A lone tyrosine, set on a strand among charged and aliphatic neighbours, was the only aromatic residue in the site studied here on a flagellar FlbD family protein from Clostridium.

The target sequence, possibly one domain of the protein, was: MIEATRLNGEKIYLNLIQIESMESIPETKIKMMNGDYFLVKDSVDSIIYQMKALANSVLTFKDKIR

The starting binder was an antibody Fv: VH: EVQLVESGGGLVQPGGSLRLSCAASGFTISSKWIHWVRQAPGKGLEWVARIYPEYSYTNYADSVKGRFTISADTSKNTAYLQMNSLRAEDTAVYYCARDDPELKIFTMAYWGQGTLVTVSS VL: DIQMTQSPSSLSASVGDRVTITCRASQDIYSKLAWYQQKPGKAPKLLIYSASSLQSGVPSRFSGSGSGTDFTLTISSLQPEDFATYYCQQSESRLRTFGQGTKVEIK

Here is the predicted structure of the unmutated complex.
């Protein structure tokens, strides 16, 4: 799950595999594959960092189970 | 049909106050950016302020910060510009405009016709 | 604030001429630039967004190019209805800014 903060300060948690695209306007617009979108305070780079960290945690967990 | 109609312009003395309205029809303002842009007689365009009504999230140009307040009433589908401590340099036609983040345009694609504010003794 | 500088401030041209207007940003705005047309007594009309994307209903003789700090609006064959003032505007900053405008007069 990706954690982001709406423009009013509310937290949202998004399934990263359902994100279609992100754009800076300069707020971050997160477009979902279902057609919904969210405006968040988080930068595109900070969200990409969370995605990379999550993917790395999945790979590291698989290695430790062996 | 998307429409924006400004109202509330008029003649006001320096130091006075005035409230402009931007009545929207054909769409709901709650999830759109509403901007105010002004143009002094014979001069260029100057961006003033914007609001995202759902979150009451606002930004202001430095020239008006502390004197102007943008607001919205989603139940009336209307945005407002409260102008206080008016100066002669605030004399302009004031436009409101819609910037829809759902579209990939990311700028002001729909404009009202404007309302004139004259600040003069 | 991001300052936008247009050149020239005004120009005169004949119907059929190729017209070029430039806009320079004081810092990198990537491709976050729009062009507007304004006729006397009218609200501005969006022509180009994202530096080079043509707005719906805008004639194909209008085109935009550039990225970073230097941008160009081109009218490939000037028409009588293109008499107007043209403005660039950046959307990189929360604080939008316009160029000072370029007035195009038909000879």
């Amino acid at each position: 799950m990706i954690e982001a903060t709406r423009l009013n300060g509310e937290k949202i948690y998004l399934n990263l595999i359902q994100i279609e695209s992100m754009e800076s306007i300069p707020e971050t617009k997160i477009k979902m594959m279902n057609g919904d979108y969210f405006l968040v305070k988080d930068s595109v780079d900070s969200i990409i960092y969370q995605m990379k960290a999550l993917a790395n945690s999945v790979l590291t967990f698989k290695d430790k189970i062996r | 049909e998307v429409q924006l109609v400004e109202s509330g312009g008029g003649l006001v003395q320096p130091g006075g106050s005035l409230r402009l309205s931007c009545a929207a029809s054909g769409f709901t303002i709650s999830s759109k950016w509403i901007h105010w842009v002004r143009q002094a007689p014979g001069k260029g365009l100057e961006w003033v302020a914007r609001i995202y009504p759902e979150y009451s999230y606002t930004n202001y140009a430095d020239s008006v910060k502390g004197r102007f307040t943008i607001s919205a009433d989603t139940s009336k589908n209307t945005a407002y510009l409260q102008m206080n401590s008016l100066r002669a340099e605030d004399t302009a036609v004031y436009y409101c405009a819609r910037d829809d983040p759902e579209l990939k345009i990311f700028t002001m694609a729909y404009w009202g016709q404007g309302t004139l504010v004259t600040v003069s003794s | 604030d991001i300052q936008m500088t247009q050149s020239p401030s005004s120009l005169s041209a004949s119907v059929g001429d190729r017209v070029t207007i430039t806009c320079r940003a004081s810092q990198d705005i990537y491709s976050k630039l729009a062009w507007y047309q304004q006729k006397p007594g009218k609200a501005p009309k969006l022509l180009i967004y994202s530096a080079s994307s043509l707005q719906s209903g805008v004639p194909s003789r209008f085109s935009g190019s550039g990225s970073g700090t230097d941008f160009t609006l081109t009218i490939s064959s000037l028409q009588p209805e293109d008499f107007a003032t043209y403005y660039c505007q950046q959307s990189e900053s929360r604080l939008r800014t316009f160029g000072q405008g370029t007035k195009v007069e038909i000879k």

All structures and outcomes below were computed, and none was measured in an experiment. Binder residues carry H: or L: for the heavy or light chain and are numbered sequentially along each, while target residues have no prefix. Each candidate was built on the baseline, the best design so far, and replaced it only if predicted to be better.

## Candidate 1: H:Y55M

In CDR-H2, H:Tyr55 lay against Arg6, Leu7 and Asn8 and hydrogen-bonded to Arg6. The predicted outcome of H:Y55M was an improvement in binding, and the mutation was kept. Methionine touched the same residues without the hydrogen bond, while H:Trp33 gained contact with Leu39. A flexible, nonpolar chain may have fitted this patch better than a ring.

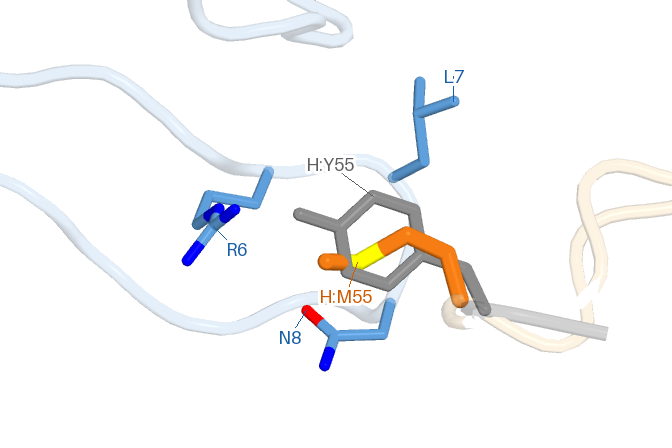
H:Y55M is shown beside Arg6, Leu7 and Asn8, with the old side chain gray, the new one orange and target residues blue. Here and below, any dashes link polar atoms that lie close in one sampled model; the text follows the consensus of the predictions, so the two can differ.

## Candidate 2: H:M55D

H:M55D put a short acid where methionine had covered Arg6, Leu7 and Asn8. The prediction marked it as probably a worse binder. Yet aspartate formed a salt bridge with Arg6 and a hydrogen bond to Asn8, and further polar contacts appeared nearby, although H:Tyr57 left Glu27. The new bonds perhaps failed to repay the cost of stripping water from a charge.

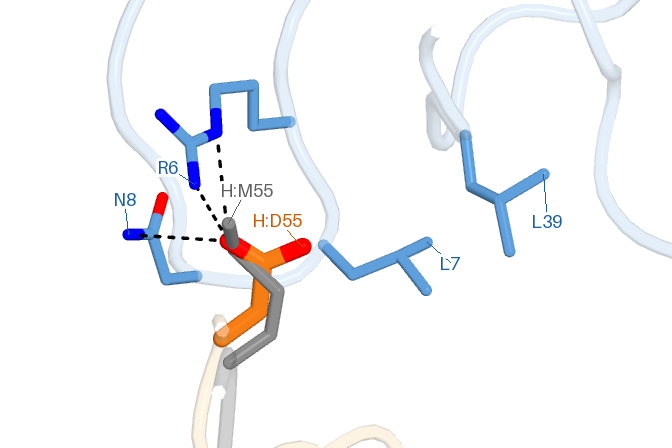
H:M55D is shown with Arg6, Leu7, Asn8 and Leu39.

## Candidate 3: H:E54V, H:E102K, H:F106Y and L:E92K

In CDR-H3, H:Glu102 rested on Tyr37, and H:Phe106 on Glu23, Ile25 and Lys29. H:Glu54 had no stable contact, and L:Glu92 grazed Pro26. Together, the four mutations were predicted to enhance affinity, and all entered the baseline.

H:Tyr106 kept the ring's packing and added hydrogen bonds to Glu23 and Lys29, while contacts at the other positions were unchanged. The hydroxyl was a plausible contributor, but this candidate alone could not assign credit.

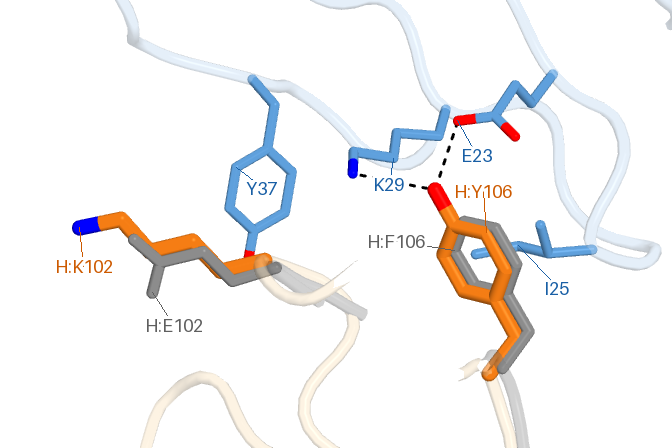
H:F106Y and H:E102K are shown with Glu23, Ile25, Lys29 and Tyr37.

## Candidate 4: H:P101S

H:Pro101 in CDR-H3 nestled against Tyr37 and Leu39, its backbone hydrogen-bonded to Lys29. With H:P101S, modelled binding went down. Serine only brushed Lys29, and the loop also lost the contacts of H:Lys102 with Tyr37 and H:Lys104 with Glu23, plus the hydrogen bond from H:Tyr106 to Lys29. Proline's rigid ring probably both supplied nonpolar surface and positioned its neighbours.

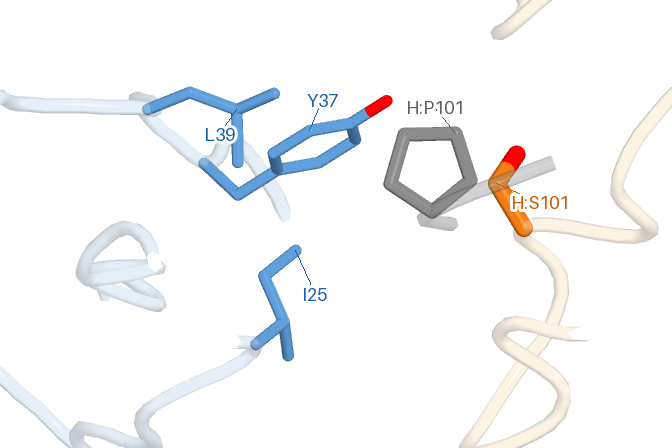
H:P101S is shown with Ile25, Tyr37 and Leu39.

## Candidate 5: H:W33F

H:Trp33 in CDR-H1 spanned Leu7, Glu27 and Leu39. The H:W33F variant was a better predicted binder than the baseline and took its place. Phenylalanine touched only Leu39, while H:Tyr57 gained a hydrogen bond to Glu27. The smaller ring may have let nearby side chains settle while still reaching the leucine.

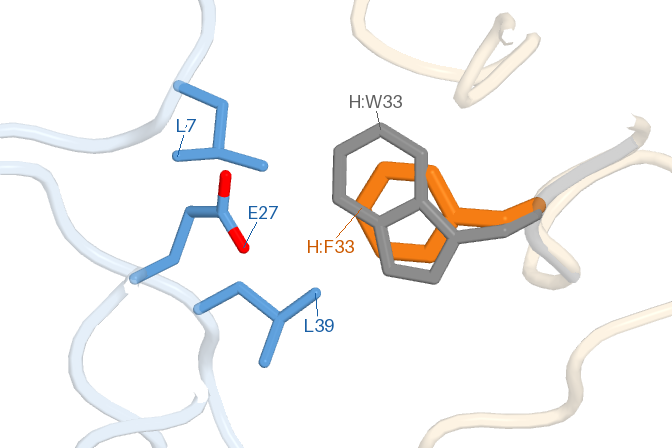
H:W33F is shown with Leu7, Glu27 and Leu39.

## Candidate 6: H:R50Q, H:Y52F, H:K102Y and H:Y106R

In CDR-H2, H:Arg50 formed a salt bridge with Glu27, and H:Tyr52 touched Leu7 and Leu39. In CDR-H3, H:Lys102 met Lys29 and Tyr37, and H:Tyr106 met Glu23, Ile25 and Lys29. The binder with all four mutations was a weaker predicted hit.

H:Gln50 scarcely reached Glu27, which paired with H:Arg106 instead, and the tyrosine's bonds to Glu23 and Lys29 vanished. H:Phe52 kept its packing and H:Tyr102 lay on Tyr37 and Leu39, but H:Phe33, H:Met55 and H:Pro101 each lost some contact. No single mutation could be blamed.

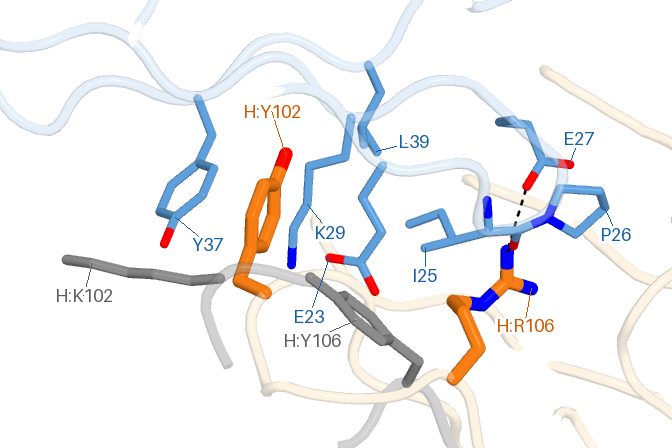
H:Y106R and H:K102Y are shown with Glu23, Ile25, Pro26, Glu27, Lys29, Tyr37 and Leu39.

## Candidate 7: H:L103Y

H:Leu103 in CDR-H3 only skimmed Lys29. The computed outcome of H:L103Y was essentially no change in binding, so leucine stayed. Tyrosine made the same glancing contact, suggesting that extra bulk here found little target surface to use.

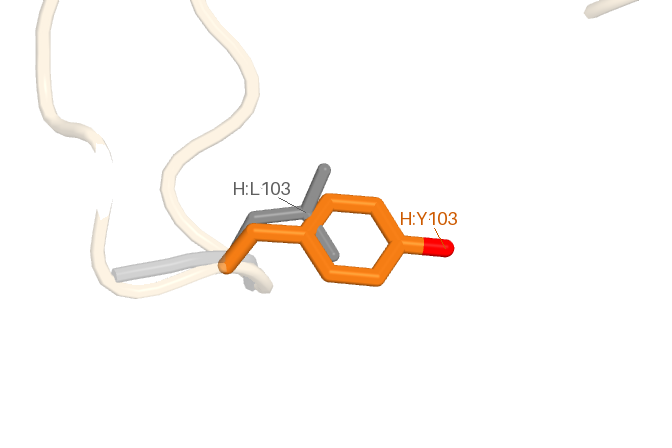
H:L103Y is shown with no target residue close enough to draw.

## Candidate 8: H:K102P

H:Lys102 leaned on Tyr37 and bonded to Lys29 through its backbone. The prediction for H:K102P was a far worse binder. Proline still touched Tyr37, but the backbone bond disappeared, as did the salt bridge from H:Lys104 to Glu23. Proline lacks an amide hydrogen and restricts backbone angles, either of which could have disturbed the loop.

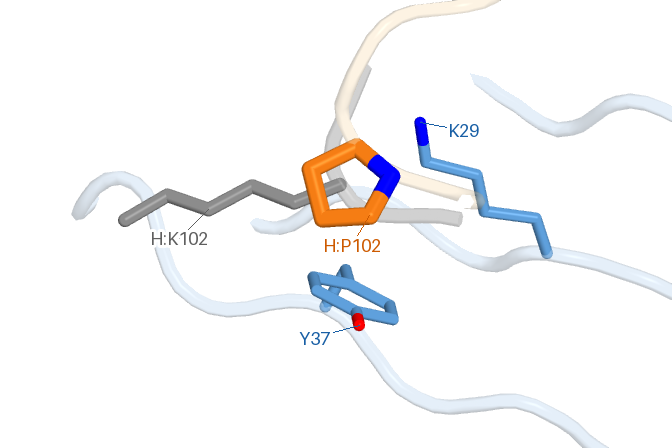
H:K102P is shown with Lys29 and Tyr37.

## Candidate 9: H:K102D

H:K102D reversed the charge of the same lysine, next to Lys29 and Tyr37. It was predicted to roughly preserve affinity and was not adopted. Aspartate lost the backbone bond to Lys29 but lay against Tyr37 and hydrogen-bonded to it, including through the backbone. One set of bonds apparently compensated for the other.

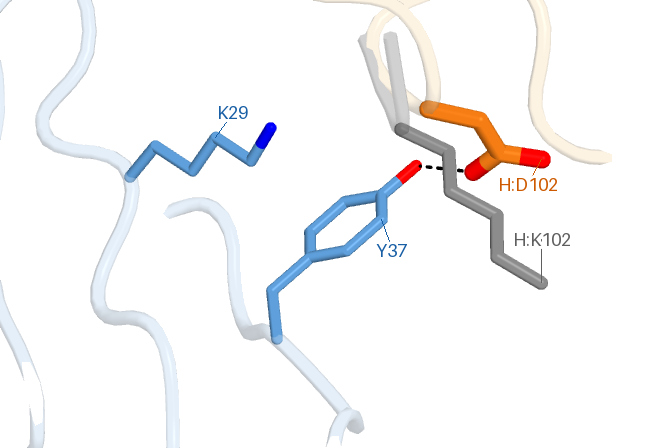
H:K102D is shown with Lys29 and Tyr37.

## Candidate 10: H:Y106F

H:Y106F removed the hydroxyl through which H:Tyr106 bonded to Glu23 and Lys29. With this reversion, predicted binding went down. Phenylalanine still covered Glu23, Ile25 and Lys29 but made neither hydrogen bond. This isolated one mutation from candidate 3 and supported the idea that the hydroxyl had contributed there.

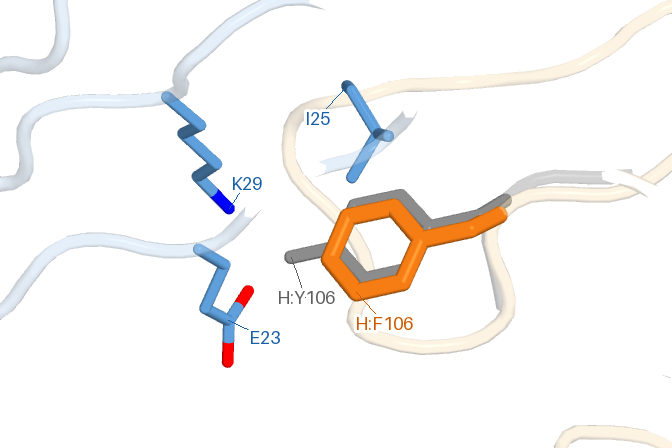
H:Y106F is shown with Glu23, Ile25 and Lys29.

## Candidate 11: L:R94P

L:Arg94 in CDR-L3 lay along Pro26 and formed a salt bridge with Glu27. The L:R94P variant was modelled to be about as good a binder as the baseline, which stayed. Proline retained only the Pro26 contact. The bridge may have been dispensable because Glu27 also paired with H:Arg50.

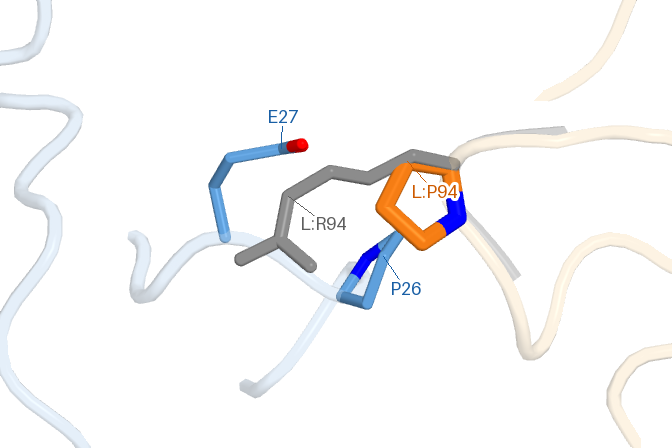
L:R94P is shown with Pro26 and Glu27.

## Candidate 12: H:Y106R

H:Y106R, now on its own, replaced the ring that touched Ile25 and linked Glu23 with Lys29. This binder was a weaker hit in the predictions. Arginine kept contact with Ile25 and formed a salt bridge with Glu23, but H:Lys104 lost its own bridge to that acid. The new positive charge also sat near Lys29, so repulsion probably added to the loss.

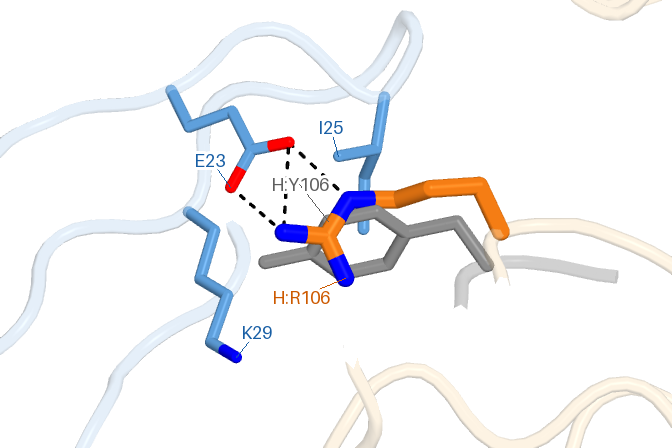
H:Y106R is shown with Glu23, Ile25 and Lys29.

## Candidate 13: H:P101D

H:P101D placed an acid where proline had met Lys29, Tyr37 and Leu39. The outcome was a large loss of predicted binding. Aspartate made no lasting contact, H:Lys102 let go of Lys29 and Tyr37, and H:Lys104 parted from Glu23. As with serine, the loop seemed to lose its shape, and a charge probably suited the nonpolar patch even less.

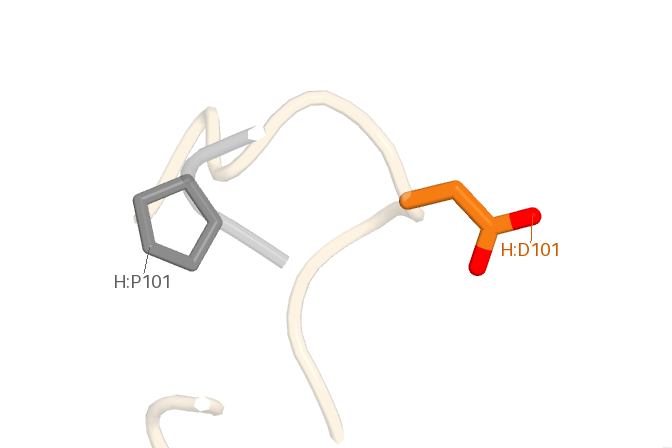
H:P101D is shown with the old binder laid onto the new pose and no target residue close enough to draw.

## Candidate 14: H:R50T, L:K92R, L:S93A and L:R96G

H:Arg50 paired with Glu27, while in CDR-L3, L:Lys92, L:Ser93 and L:Arg96 grazed Pro26, the last also brushing Ile25. The combination was predicted to be a far worse binder. It could not be placed reliably on the target, so contacts could not explain the result. Losing H:Arg50 was one possible cause, but that change was never tested alone.

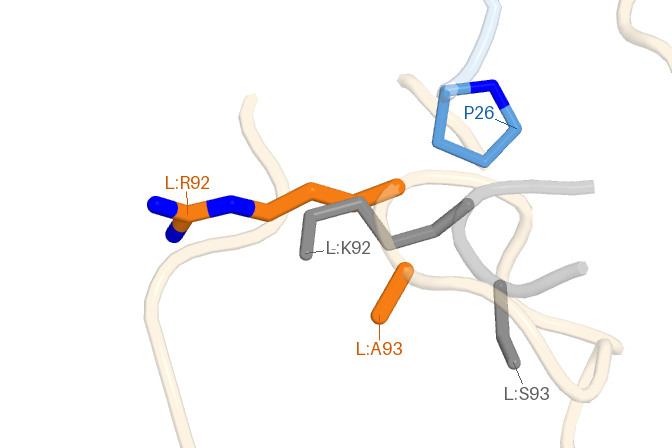
L:K92R and L:S93A are shown with Pro26.

## Candidate 15: L:K32S

L:Lys32 in CDR-L1 hydrogen-bonded to the backbone of Ser24. L:K32S was predicted to leave affinity about the same, and lysine was retained. Serine had no persistent contact with the target. A bond from a long, mobile side chain may have offered little advantage over bonding to water.

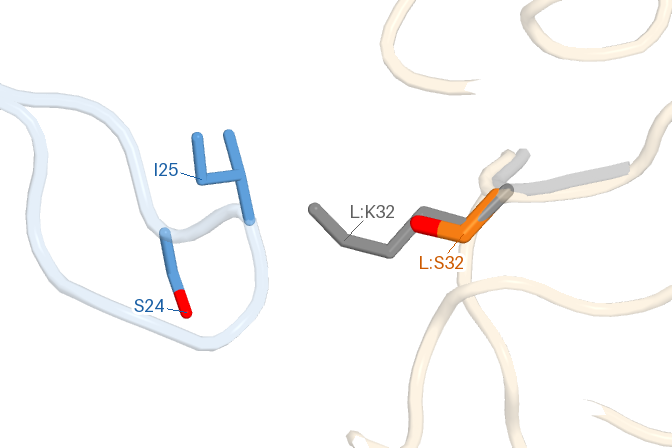
L:K32S is shown with Ser24 and Ile25.

## Candidate 16: H:D100T, H:P101Y, H:L103S and L:S93G

H:Pro101 engaged Lys29, Tyr37 and Leu39, whereas H:Asp100, H:Leu103 and L:Ser93 lightly touched Tyr37, Lys29 and Pro26, respectively. With all four mutated, computed binding fell sharply.

H:Tyr101 met Glu23 and Ile25 instead, H:Thr100 and H:Ser103 had no stable partners, and L:Gly93 still grazed Pro26. H:Phe33 and H:Lys102 lost their contacts. The result fitted the earlier losses on replacing this proline, though the other mutations may have contributed.

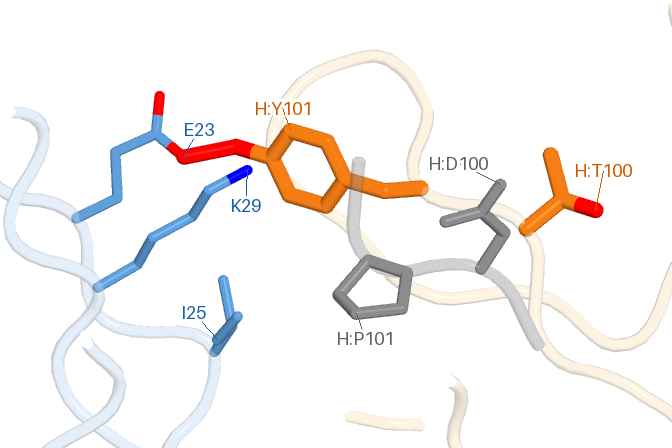
H:P101Y and H:D100T are shown with Glu23, Ile25 and Lys29, with the old binder laid onto the new pose.

## Candidate 17: H:F33L

H:Phe33 rested its ring on Leu39. The H:F33L variant was predicted to be a far worse binder than the baseline. Leucine made no steady contact, although L:Arg94 gained packing against Glu27. Taken with the tryptophan result, this suggested a preferred size and shape, with phenylalanine compact enough to fit yet long enough to reach.

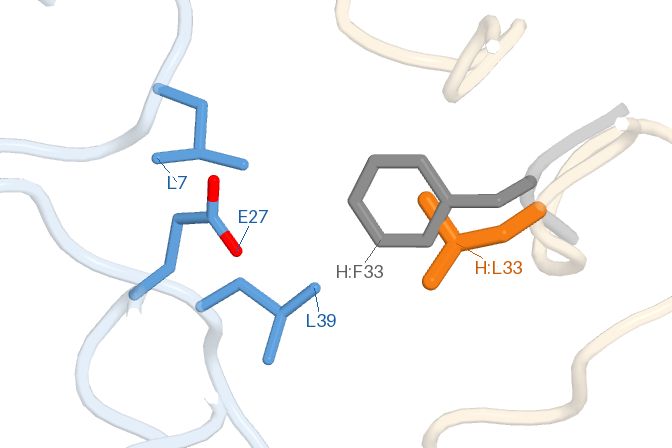
H:F33L is shown with Leu7, Glu27 and Leu39.

## Candidate 18: H:K102E

H:K102E restored the starting glutamate where lysine touched Tyr37 and bonded to Lys29. This binder was a comparable predicted hit, and the baseline stood. Glutamate kept both the packing and the backbone bond. Charge therefore seemed unimportant here, and H:E102K had probably added little to candidate 3.

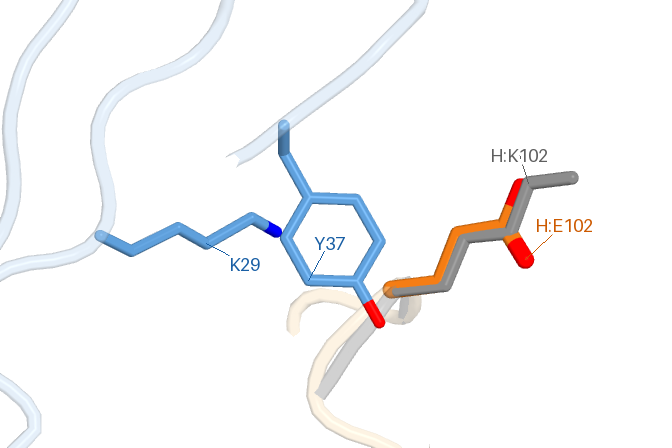
H:K102E is shown with Lys29 and Tyr37.

## The final design

Candidate 5 was the best overall, with a confidently modelled interface and far better predicted binding than the start. It carried H:W33F, H:E54V, H:Y55M, H:E102K, H:F106Y and L:E92K.

Its sequence was: VH: EVQLVESGGGLVQPGGSLRLSCAASGFTISSKFIHWVRQAPGKGLEWVARIYPVMSYTNYADSVKGRFTISADTSKNTAYLQMNSLRAEDTAVYYCARDDPKLKIYTMAYWGQGTLVTVSS VL: DIQMTQSPSSLSASVGDRVTITCRASQDIYSKLAWYQQKPGKAPKLLIYSASSLQSGVPSRFSGSGSGTDFTLTISSLQPEDFATYYCQQSKSRLRTFGQGTKVEIK

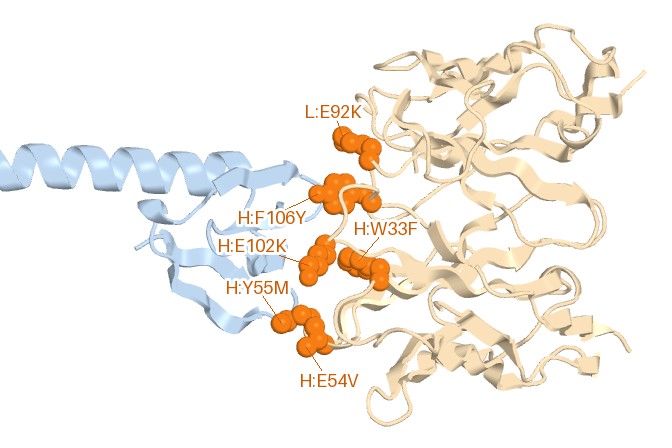
The whole final complex is shown with the target pale blue, the binder pale orange and side chains that differ from the start as orange spheres.

## What the predictions favored

The heavy chain carried most of the modelled interface. The predictions favored proline at H:101 against Tyr37 and Leu39, phenylalanine at H:33 against Leu39, and flexible, nonpolar methionine at H:55 over Arg6, Leu7 and Asn8. At H:106 they favored tyrosine, whose neutral hydroxyl could serve both Glu23 and Lys29. Keeping H:Arg50 opposite Glu27 looked prudent, although it was changed only in combinations.

There was more freedom elsewhere: H:102 accepted either charge, and H:103, L:32 and L:94 each tolerated the single mutation tried alone. The changes to avoid were replacing H:Pro101, putting proline at H:102, shrinking H:33 to leucine, and placing aspartate at H:55 or arginine at H:106. Overall, predicted binding benefited more from well-fitted packing, a well-placed hydroxyl and an undisturbed CDR-H3 backbone than from new salt bridges.